Engineer: The target is a bacterial anti-sigma factor antagonist, and the binder is a 66-residue minibinder.

Target sequence: MEISEEIKGPALVMTLAGRLDSNTAPLLETRLPSRIEGNPATVIDLSQVSYVSSAGLRILLKGAKVAKASGNRLALCGLAPSVREVFDISGFTAIFAIEPDLVSALAAVG

Starting binder sequence: SEEEEERLRELRRELYELARDLIEFALDQAPPEDRGRVVRRVRRRLARLLDFFMRDFLREAEEEEQ

Co-folded model of the target and the binder:
């Protein structure tokens, strides 16, 4: 899994590519909490992510906890249908601001 | 097999950890009178998550037998 980071306006955009599973979740875990704390807005672009495991869900939930604690904004975008399915099942659609694409997500956190 | 049993125990542990985190997060946001309803909703979601990831586990196990 690859992680790219770019500042776009007030937001840090983290673009993930590949699988977010138990083998790759630590890569996100080392970065996501500090990035959310350090930026007024963070967008996680999942458009290139094919799979999210239970370990991946835990790291994203940790991000939501950090965003709530810091008062900083967090949004997700670009969910593939299979990833959307697991988000629906877990109730993550009620926890996260989820937008169809990066432009919409940047507007939502802006 | 013993490998499949170990992978299943690992999946159960990971799902238990997720369950605990989801319950804590949901209860932190719920007023006290809603906590029973929140726990029941999360329990139903966890049952569905177990089914979802168990199907994935079984598919991978079948592929490894080839």
């Amino acid at each position: 899994m690859e992680i790219s980071e770019e500042i776009k306006g007030p937001a840090l955009v983290m673009t993930l590519a590949g699988r977010l599973d138990s083998n790759t979740a630590p890569l996100l875990e080392t970065r996501l909490p500090s990035r959310i704390e350090g930026n007024p807005a963070t967008v996680i672009d999942l458009s290139q992510v094919s799979y999210v495991s239970s370990a991946g869900l835990r790291i994203l939930l940790k991000g939501a906890k950090v965003a709530k604690a810091s008062g900083n904004r967090l949004a997700l975008c670009g969910l593939a249908p299979s990833v959307r399915e697991v988000f629906d099942i877990s109730g993550f659609t009620a926890i996260f601001a989820i937008e169809p694409d990066l432009v919409s997500a940047l507007a939502a956190v802006g | 097999s013993e490998e499949e049993e170990e992978r299943l125990r690992e999946l159960r542990r990971e799902l238990y950890e997720l369950a605990r985190d989801l319950i804590e997060f949901a209860l932190d946001q719920a007023p006290p009178e809603d906590r029973g309803r929140v726990v029941r909703r999360v329990r139903r979601r966890l049952a569905r998550l177990l089914d979802f990831f168990m199907r994935d586990f079984l598919r991978e196990a079948e592929e490894e037998e080839q």

Where do they meet?

Analyst: The binder's two helices lie against a mostly helical site. There the target offers nonpolar Leu57, Leu61, Val86 and Ile89, alongside polar Ser54 and Ser90 and charged Arg58, Lys65 and Glu85. All structures and outcomes here are computed rather than measured, with each effect drawn from a comparison of predicted interfaces.

Engineer: What does L18M/D21N do in helix 1?

Analyst: It is predicted to diminish binding greatly. In the starting design, binder Leu18 rests against target Ser54, Leu57 and Arg58, while binder Asp21 forms a salt bridge with Arg58. The candidate cannot be placed reliably, so its contacts are unknown. The lost charge or the more flexible methionine could be responsible.

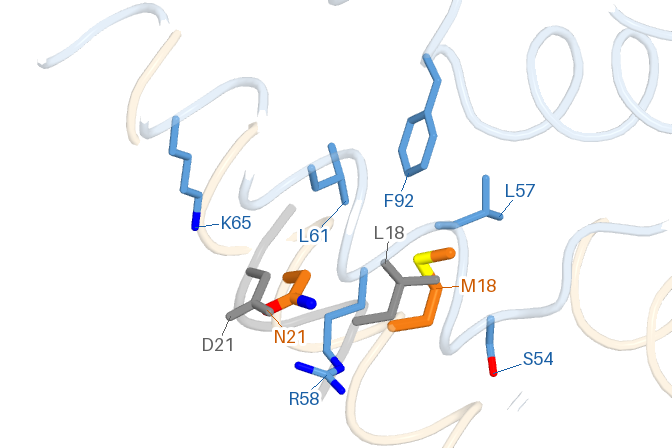
L18M/D21N is shown with old side chains in gray, new ones in orange and target residues in blue, including Ser54, Leu57 and Arg58. Each close-up shows one of several predicted models, with close polar atoms joined by dashes; the text follows the consensus of the predictions, so the two can differ.

Engineer: How about F25E/R45Y, one change in each helix?

Analyst: That pair is computed to be unfavorable. Binder Phe25 originally covers target Leu61, Ala64, Lys65 and Ile95, and binder Arg45 lies against target Ser90 and Gly91. Glutamate probably suits the largely nonpolar patch poorly, but the new pose is uncertain and neither change is isolated.

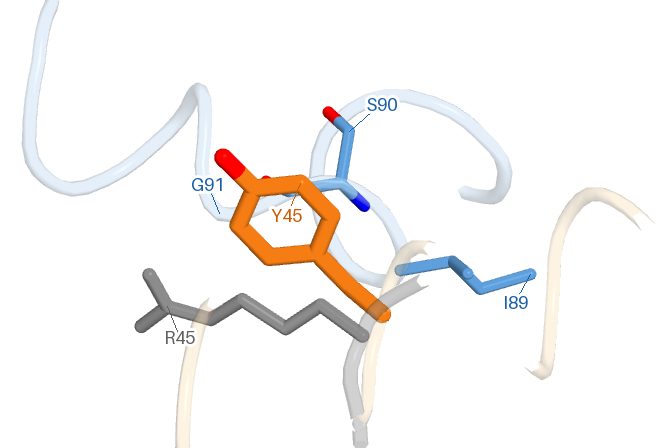
R45Y is overlaid on the earlier design's pose, beside target Ile89, Ser90 and Gly91.

Engineer: And E14D in helix 1?

Analyst: Predicted binding is about the same, so the starting sequence remains the working design. Binder Glu14 hydrogen-bonds to target Ser54. Aspartate keeps the charge but is shorter, and only grazes target Ser22, Ser54, Ala55 and Arg58.

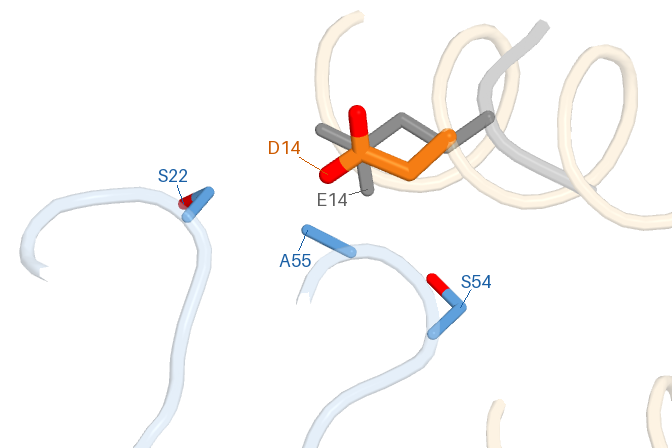
E14D appears with target Ser22, Ser54 and Ala55.

Engineer: What comes of R48A in helix 2?

Analyst: It is computed to be neutral and is not kept. Arginine and alanine both just brush target Ile89, suggesting that the long side chain adds little. Binder Glu14 gains contact with target Ala55, without evident benefit.

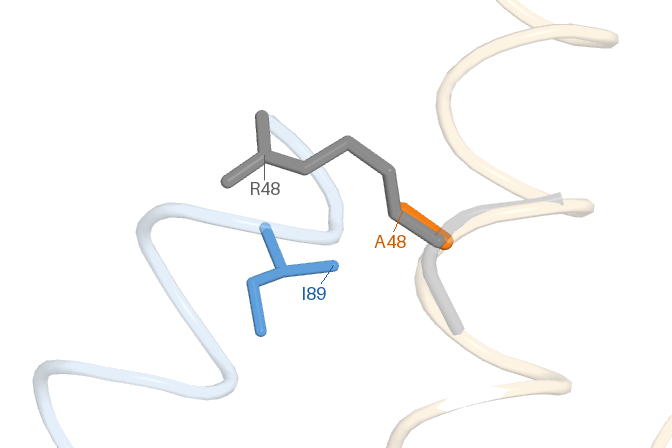
R48A is drawn beside target Ile89.

Engineer: And R48P, at the same position?

Analyst: Proline is predicted to boost binding, and this becomes the working design. It too only brushes target Ile89, but contacts shift elsewhere. Binder Phe53 trades target Leu57 for Tyr51, binder Arg55 gains a salt bridge to target Glu85, and binder Asp56 loses its hydrogen bond to Tyr51. Since alanine makes no difference, removing arginine is an unlikely explanation. Proline can bend a helix, and may reseat this one.

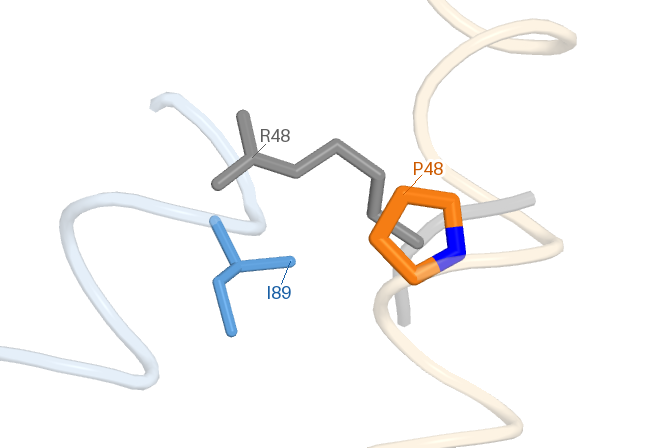
R48P is drawn beside target Ile89.

Engineer: What about R37A, earlier in helix 2?

Analyst: It leaves predicted binding essentially unchanged and is set aside. Neither side chain touches the target consistently, and a new hydrogen bond from binder Gln29 to target Lys68 brings no clear advantage.

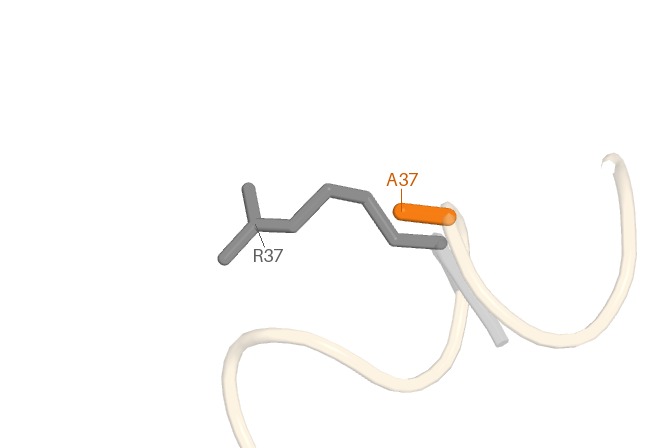
R37A is shown with no target residue near enough to draw.

Engineer: How does L46M fare?

Analyst: This change is computed to be favorable and joins R48P in the working design. Neither leucine nor methionine at this helix 2 position keeps contact with the target, so the contacts do not explain the gain.

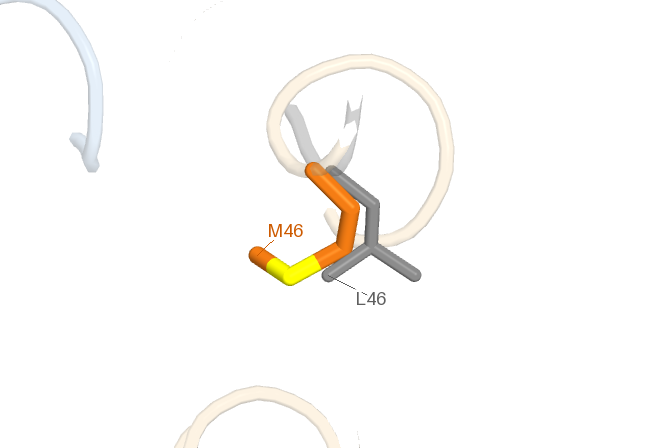
L46M appears without target residues, none being close enough.

Engineer: What happens with D21Q/R45S?

Analyst: Together they are predicted to diminish binding. Binder Gln21 still touches target Arg58 but cannot form aspartate's salt bridge, and binder Glu17 loses its bridge to Arg58 too. Binder Ser45 only skims target Ile89 and Ser90, whereas arginine lies against Ser90 and Gly91. Lost charge pairing is a plausible cause, though either change could contribute.

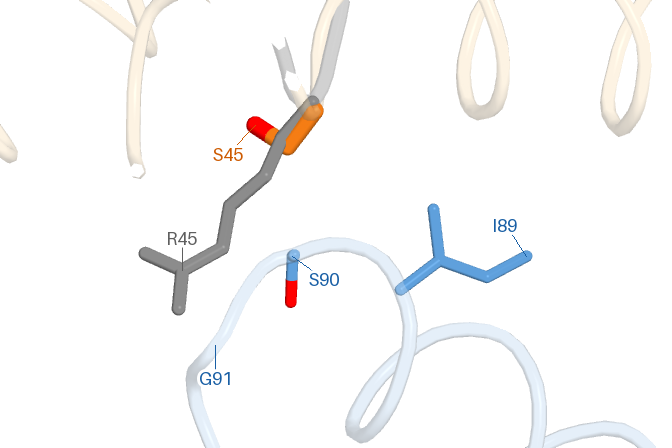
R45S is shown near target Ile89, Ser90 and Gly91.

Engineer: And L49Y in helix 2?

Analyst: It is computed to be strongly unfavorable. Binder Leu49 nestles against target Ile89 and Ser90, and with tyrosine no dependable arrangement emerges. A larger ring with a polar hydroxyl may not fit the space that leucine fills.

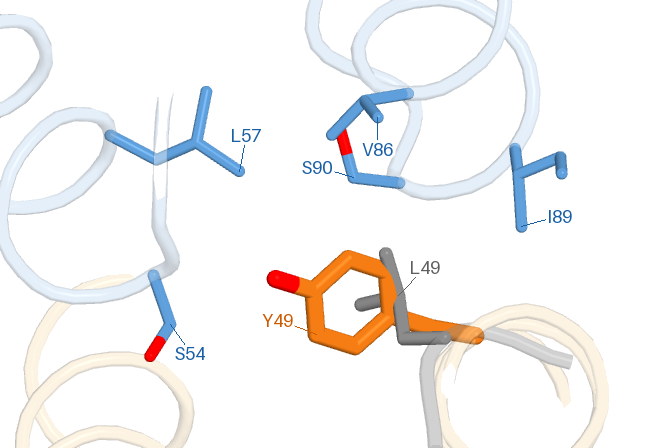
L49Y is drawn among target residues including Val86, Ile89 and Ser90.

Engineer: What does D21Y do?

Analyst: It is predicted to diminish binding sharply. Tyrosine spreads over target Arg58, Leu61 and Lys62, and binder Leu15 gains contact with target Ser54. However, the aspartate's salt bridge disappears, and binder Glu17 loses both its packing and its bridge with Arg58. Added surface apparently cannot replace negative charge beside that arginine.

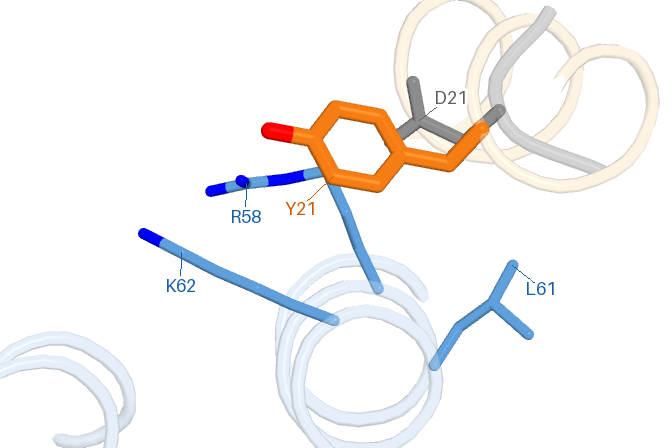
D21Y appears with target Arg58, Leu61 and Lys62.

Engineer: How about F25I?

Analyst: That candidate is computed to be highly unfavorable. Isoleucine retains target Leu61 and Lys65 but misses Ala64 and Ile95, and binder Gln29 comes away from target Lys68. New contacts do not compensate: binder Asp21 pairs with target Lys65, and binder Phe53 regains target Leu57. The patch seems to need the ring's reach as well as its nonpolar character.

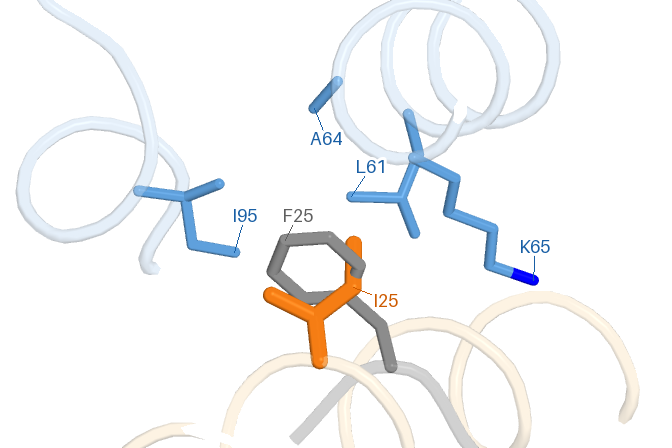
F25I is shown against target Leu61, Ala64, Lys65 and Ile95.

Engineer: What is the result of R45L/E65A, both in helix 2?

Analyst: The pair is predicted to boost binding, and both enter the working design. Binder Leu45 keeps arginine's contact with target Ser90 but not Gly91, while binder position 65 has no lasting target contact before or after. Leucine may suit this spot better than a flexible charged chain, and alanine may steady the helix, but the credit cannot be divided.

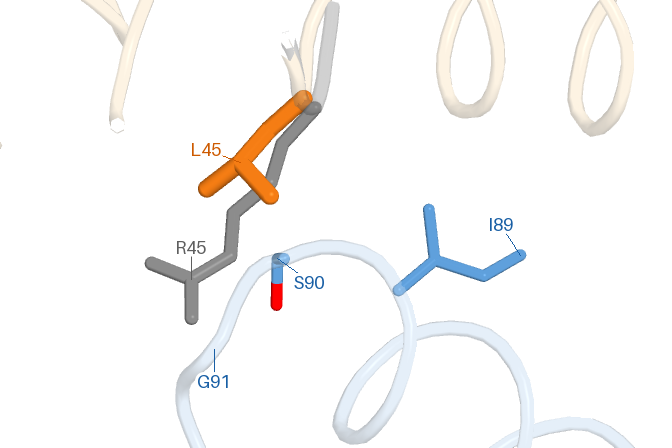
R45L is drawn with target Ile89, Ser90 and Gly91.

Engineer: And R12L in helix 1?

Analyst: It is computed to be unfavorable. Neither residue engages the target steadily, so the effect is presumably indirect. Binder Glu14 switches its hydrogen bond from target Ser54 to Ser22, and binder Leu18 gains contact with Ser54, which suggests that helix 1 sits differently.

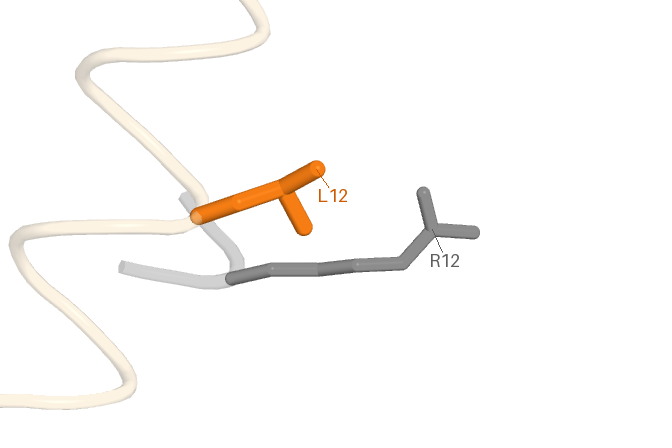
R12L is shown with no target residue within drawing range.

Engineer: What follows from F52R in helix 2?

Analyst: Arginine is predicted to diminish binding by a wide margin. Binder Phe52 lies across target Glu85, Val86 and Ile89. Its replacement still touches Val86 and Ile89, forms a salt bridge with Glu85 and hydrogen-bonds to the backbone of target Ser82. Elsewhere, binder Pro48 settles against Ile89 and binder Asp56 regains its hydrogen bond to target Tyr51, but binder Arg20 comes close to the equally positive target Arg58. The new polar contacts probably fail to make up for losing a flat, nonpolar ring over this surface, and the repulsion may add to the cost.

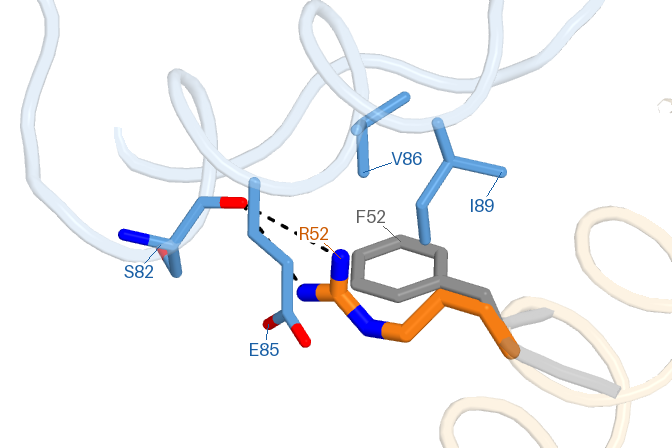
F52R appears with target Ser82, Glu85, Val86 and Ile89.

Engineer: What does E14D do in the present working design?

Analyst: Here it is predicted to diminish binding greatly, although it is neutral in the starting design. Again the hydrogen bond to target Ser54 gives way to glancing contacts with Ser22, Ser54, Ala55 and Arg58. The contacts do not explain the difference, but a change tolerated in one sequence need not be tolerated in another.

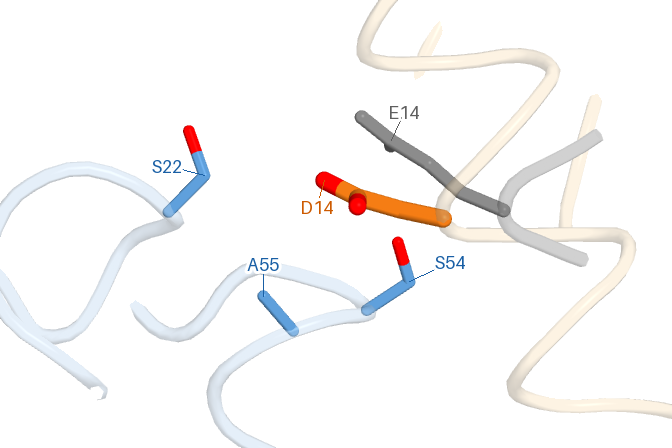
E14D is drawn next to target Ser22, Ser54 and Ala55.

Engineer: How does R12L/D28A fare, with both changes in helix 1?

Analyst: The combination is computed to be unfavorable. Binder position 12 again has no consistent partner on the target, and alanine gives up the faint contact between binder Asp28 and target Lys68. As with R12L alone, binder Glu14 loses its hydrogen bond to target Ser54 while binder Leu18 gains contact with that serine. The repeated pattern suggests that R12L accounts for much of the loss, and D28A does not rescue it.

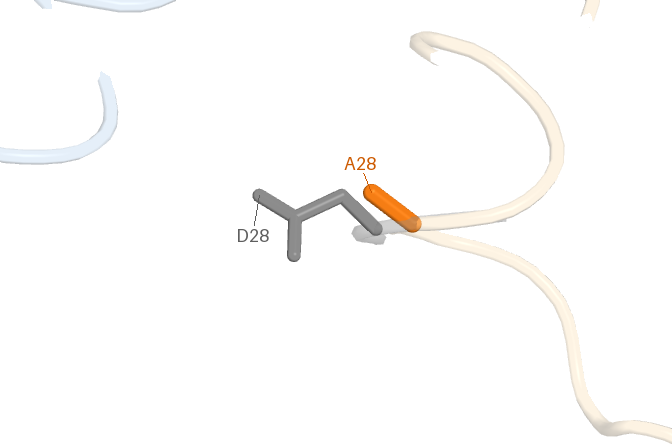
D28A is shown with no target residue close enough to include.

Engineer: And F52L?

Analyst: Leucine is predicted to diminish binding substantially. It keeps the contact with target Val86 but loses the ring's contacts with Glu85 and Ile89, and binder Arg20 again approaches target Arg58. Being nonpolar is apparently not enough here. Taken with the arginine result, this suggests that the position needs both breadth and nonpolar character, which phenylalanine supplies.

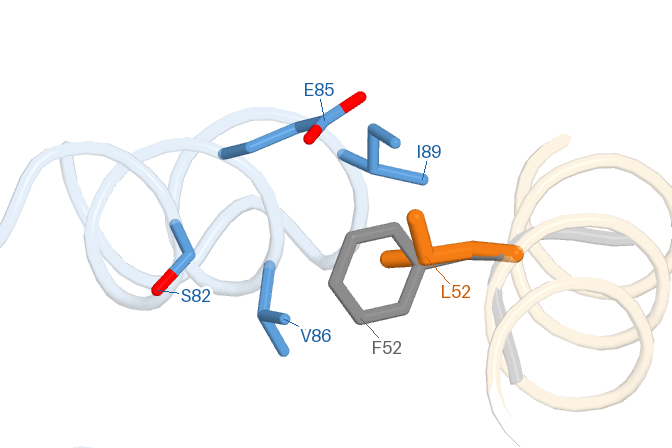
F52L is drawn beside target Ser82, Glu85, Val86 and Ile89.

Engineer: Which design comes out best overall?

Analyst: It is the working design carrying R45L/L46M/R48P/E65A, with every change in helix 2. Together they are predicted to boost binding greatly over the start, and the interface is modelled with confidence. Its salt bridges include two that the start lacks, from binder Glu24 to target Lys65 and from binder Glu60 to target Arg19.

Final binder sequence: SEEEEERLRELRRELYELARDLIEFALDQAPPEDRGRVVRRVRRLMAPLLDFFMRDFLREAEEEAQ

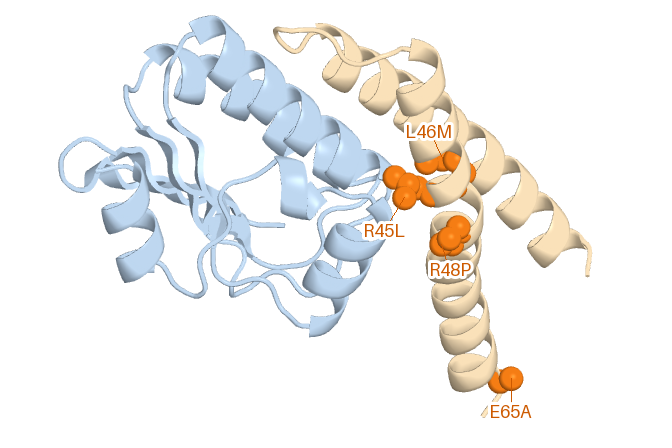
The whole final complex is shown with the target in pale blue, the binder in pale orange and the side chains of R45L/L46M/R48P/E65A as orange spheres.

Engineer: What does this target want from a binder?

Analyst: The predictions favor two aromatic anchors: binder Phe25 over target Leu61, Ala64, Lys65 and Ile95, and binder Phe52 over target Glu85, Val86 and Ile89. They also favor leucine at binder position 49, against target Ile89 and Ser90. Binder Leu18, Leu22 and Phe53 fill out the nonpolar face, though no candidate isolates their contributions. On the polar side, the preference is for negative charge beside target Arg58, supplied by binder Asp21 and Glu17, and for a glutamate at binder position 14 that can reach target Ser54.

In helix 2, the predictions favor binder Pro48, Met46 and the Leu45/Ala65 pair, although these add little or no direct contact. They argue against shrinking either aromatic anchor or giving it a charge, putting tyrosine at binder position 49, removing the charge at 21, shortening Glu14 in the final design, or replacing Arg12 with leucine. Extra contacts are not expected to help when they cost an anchor or the charge pairing with target Arg58.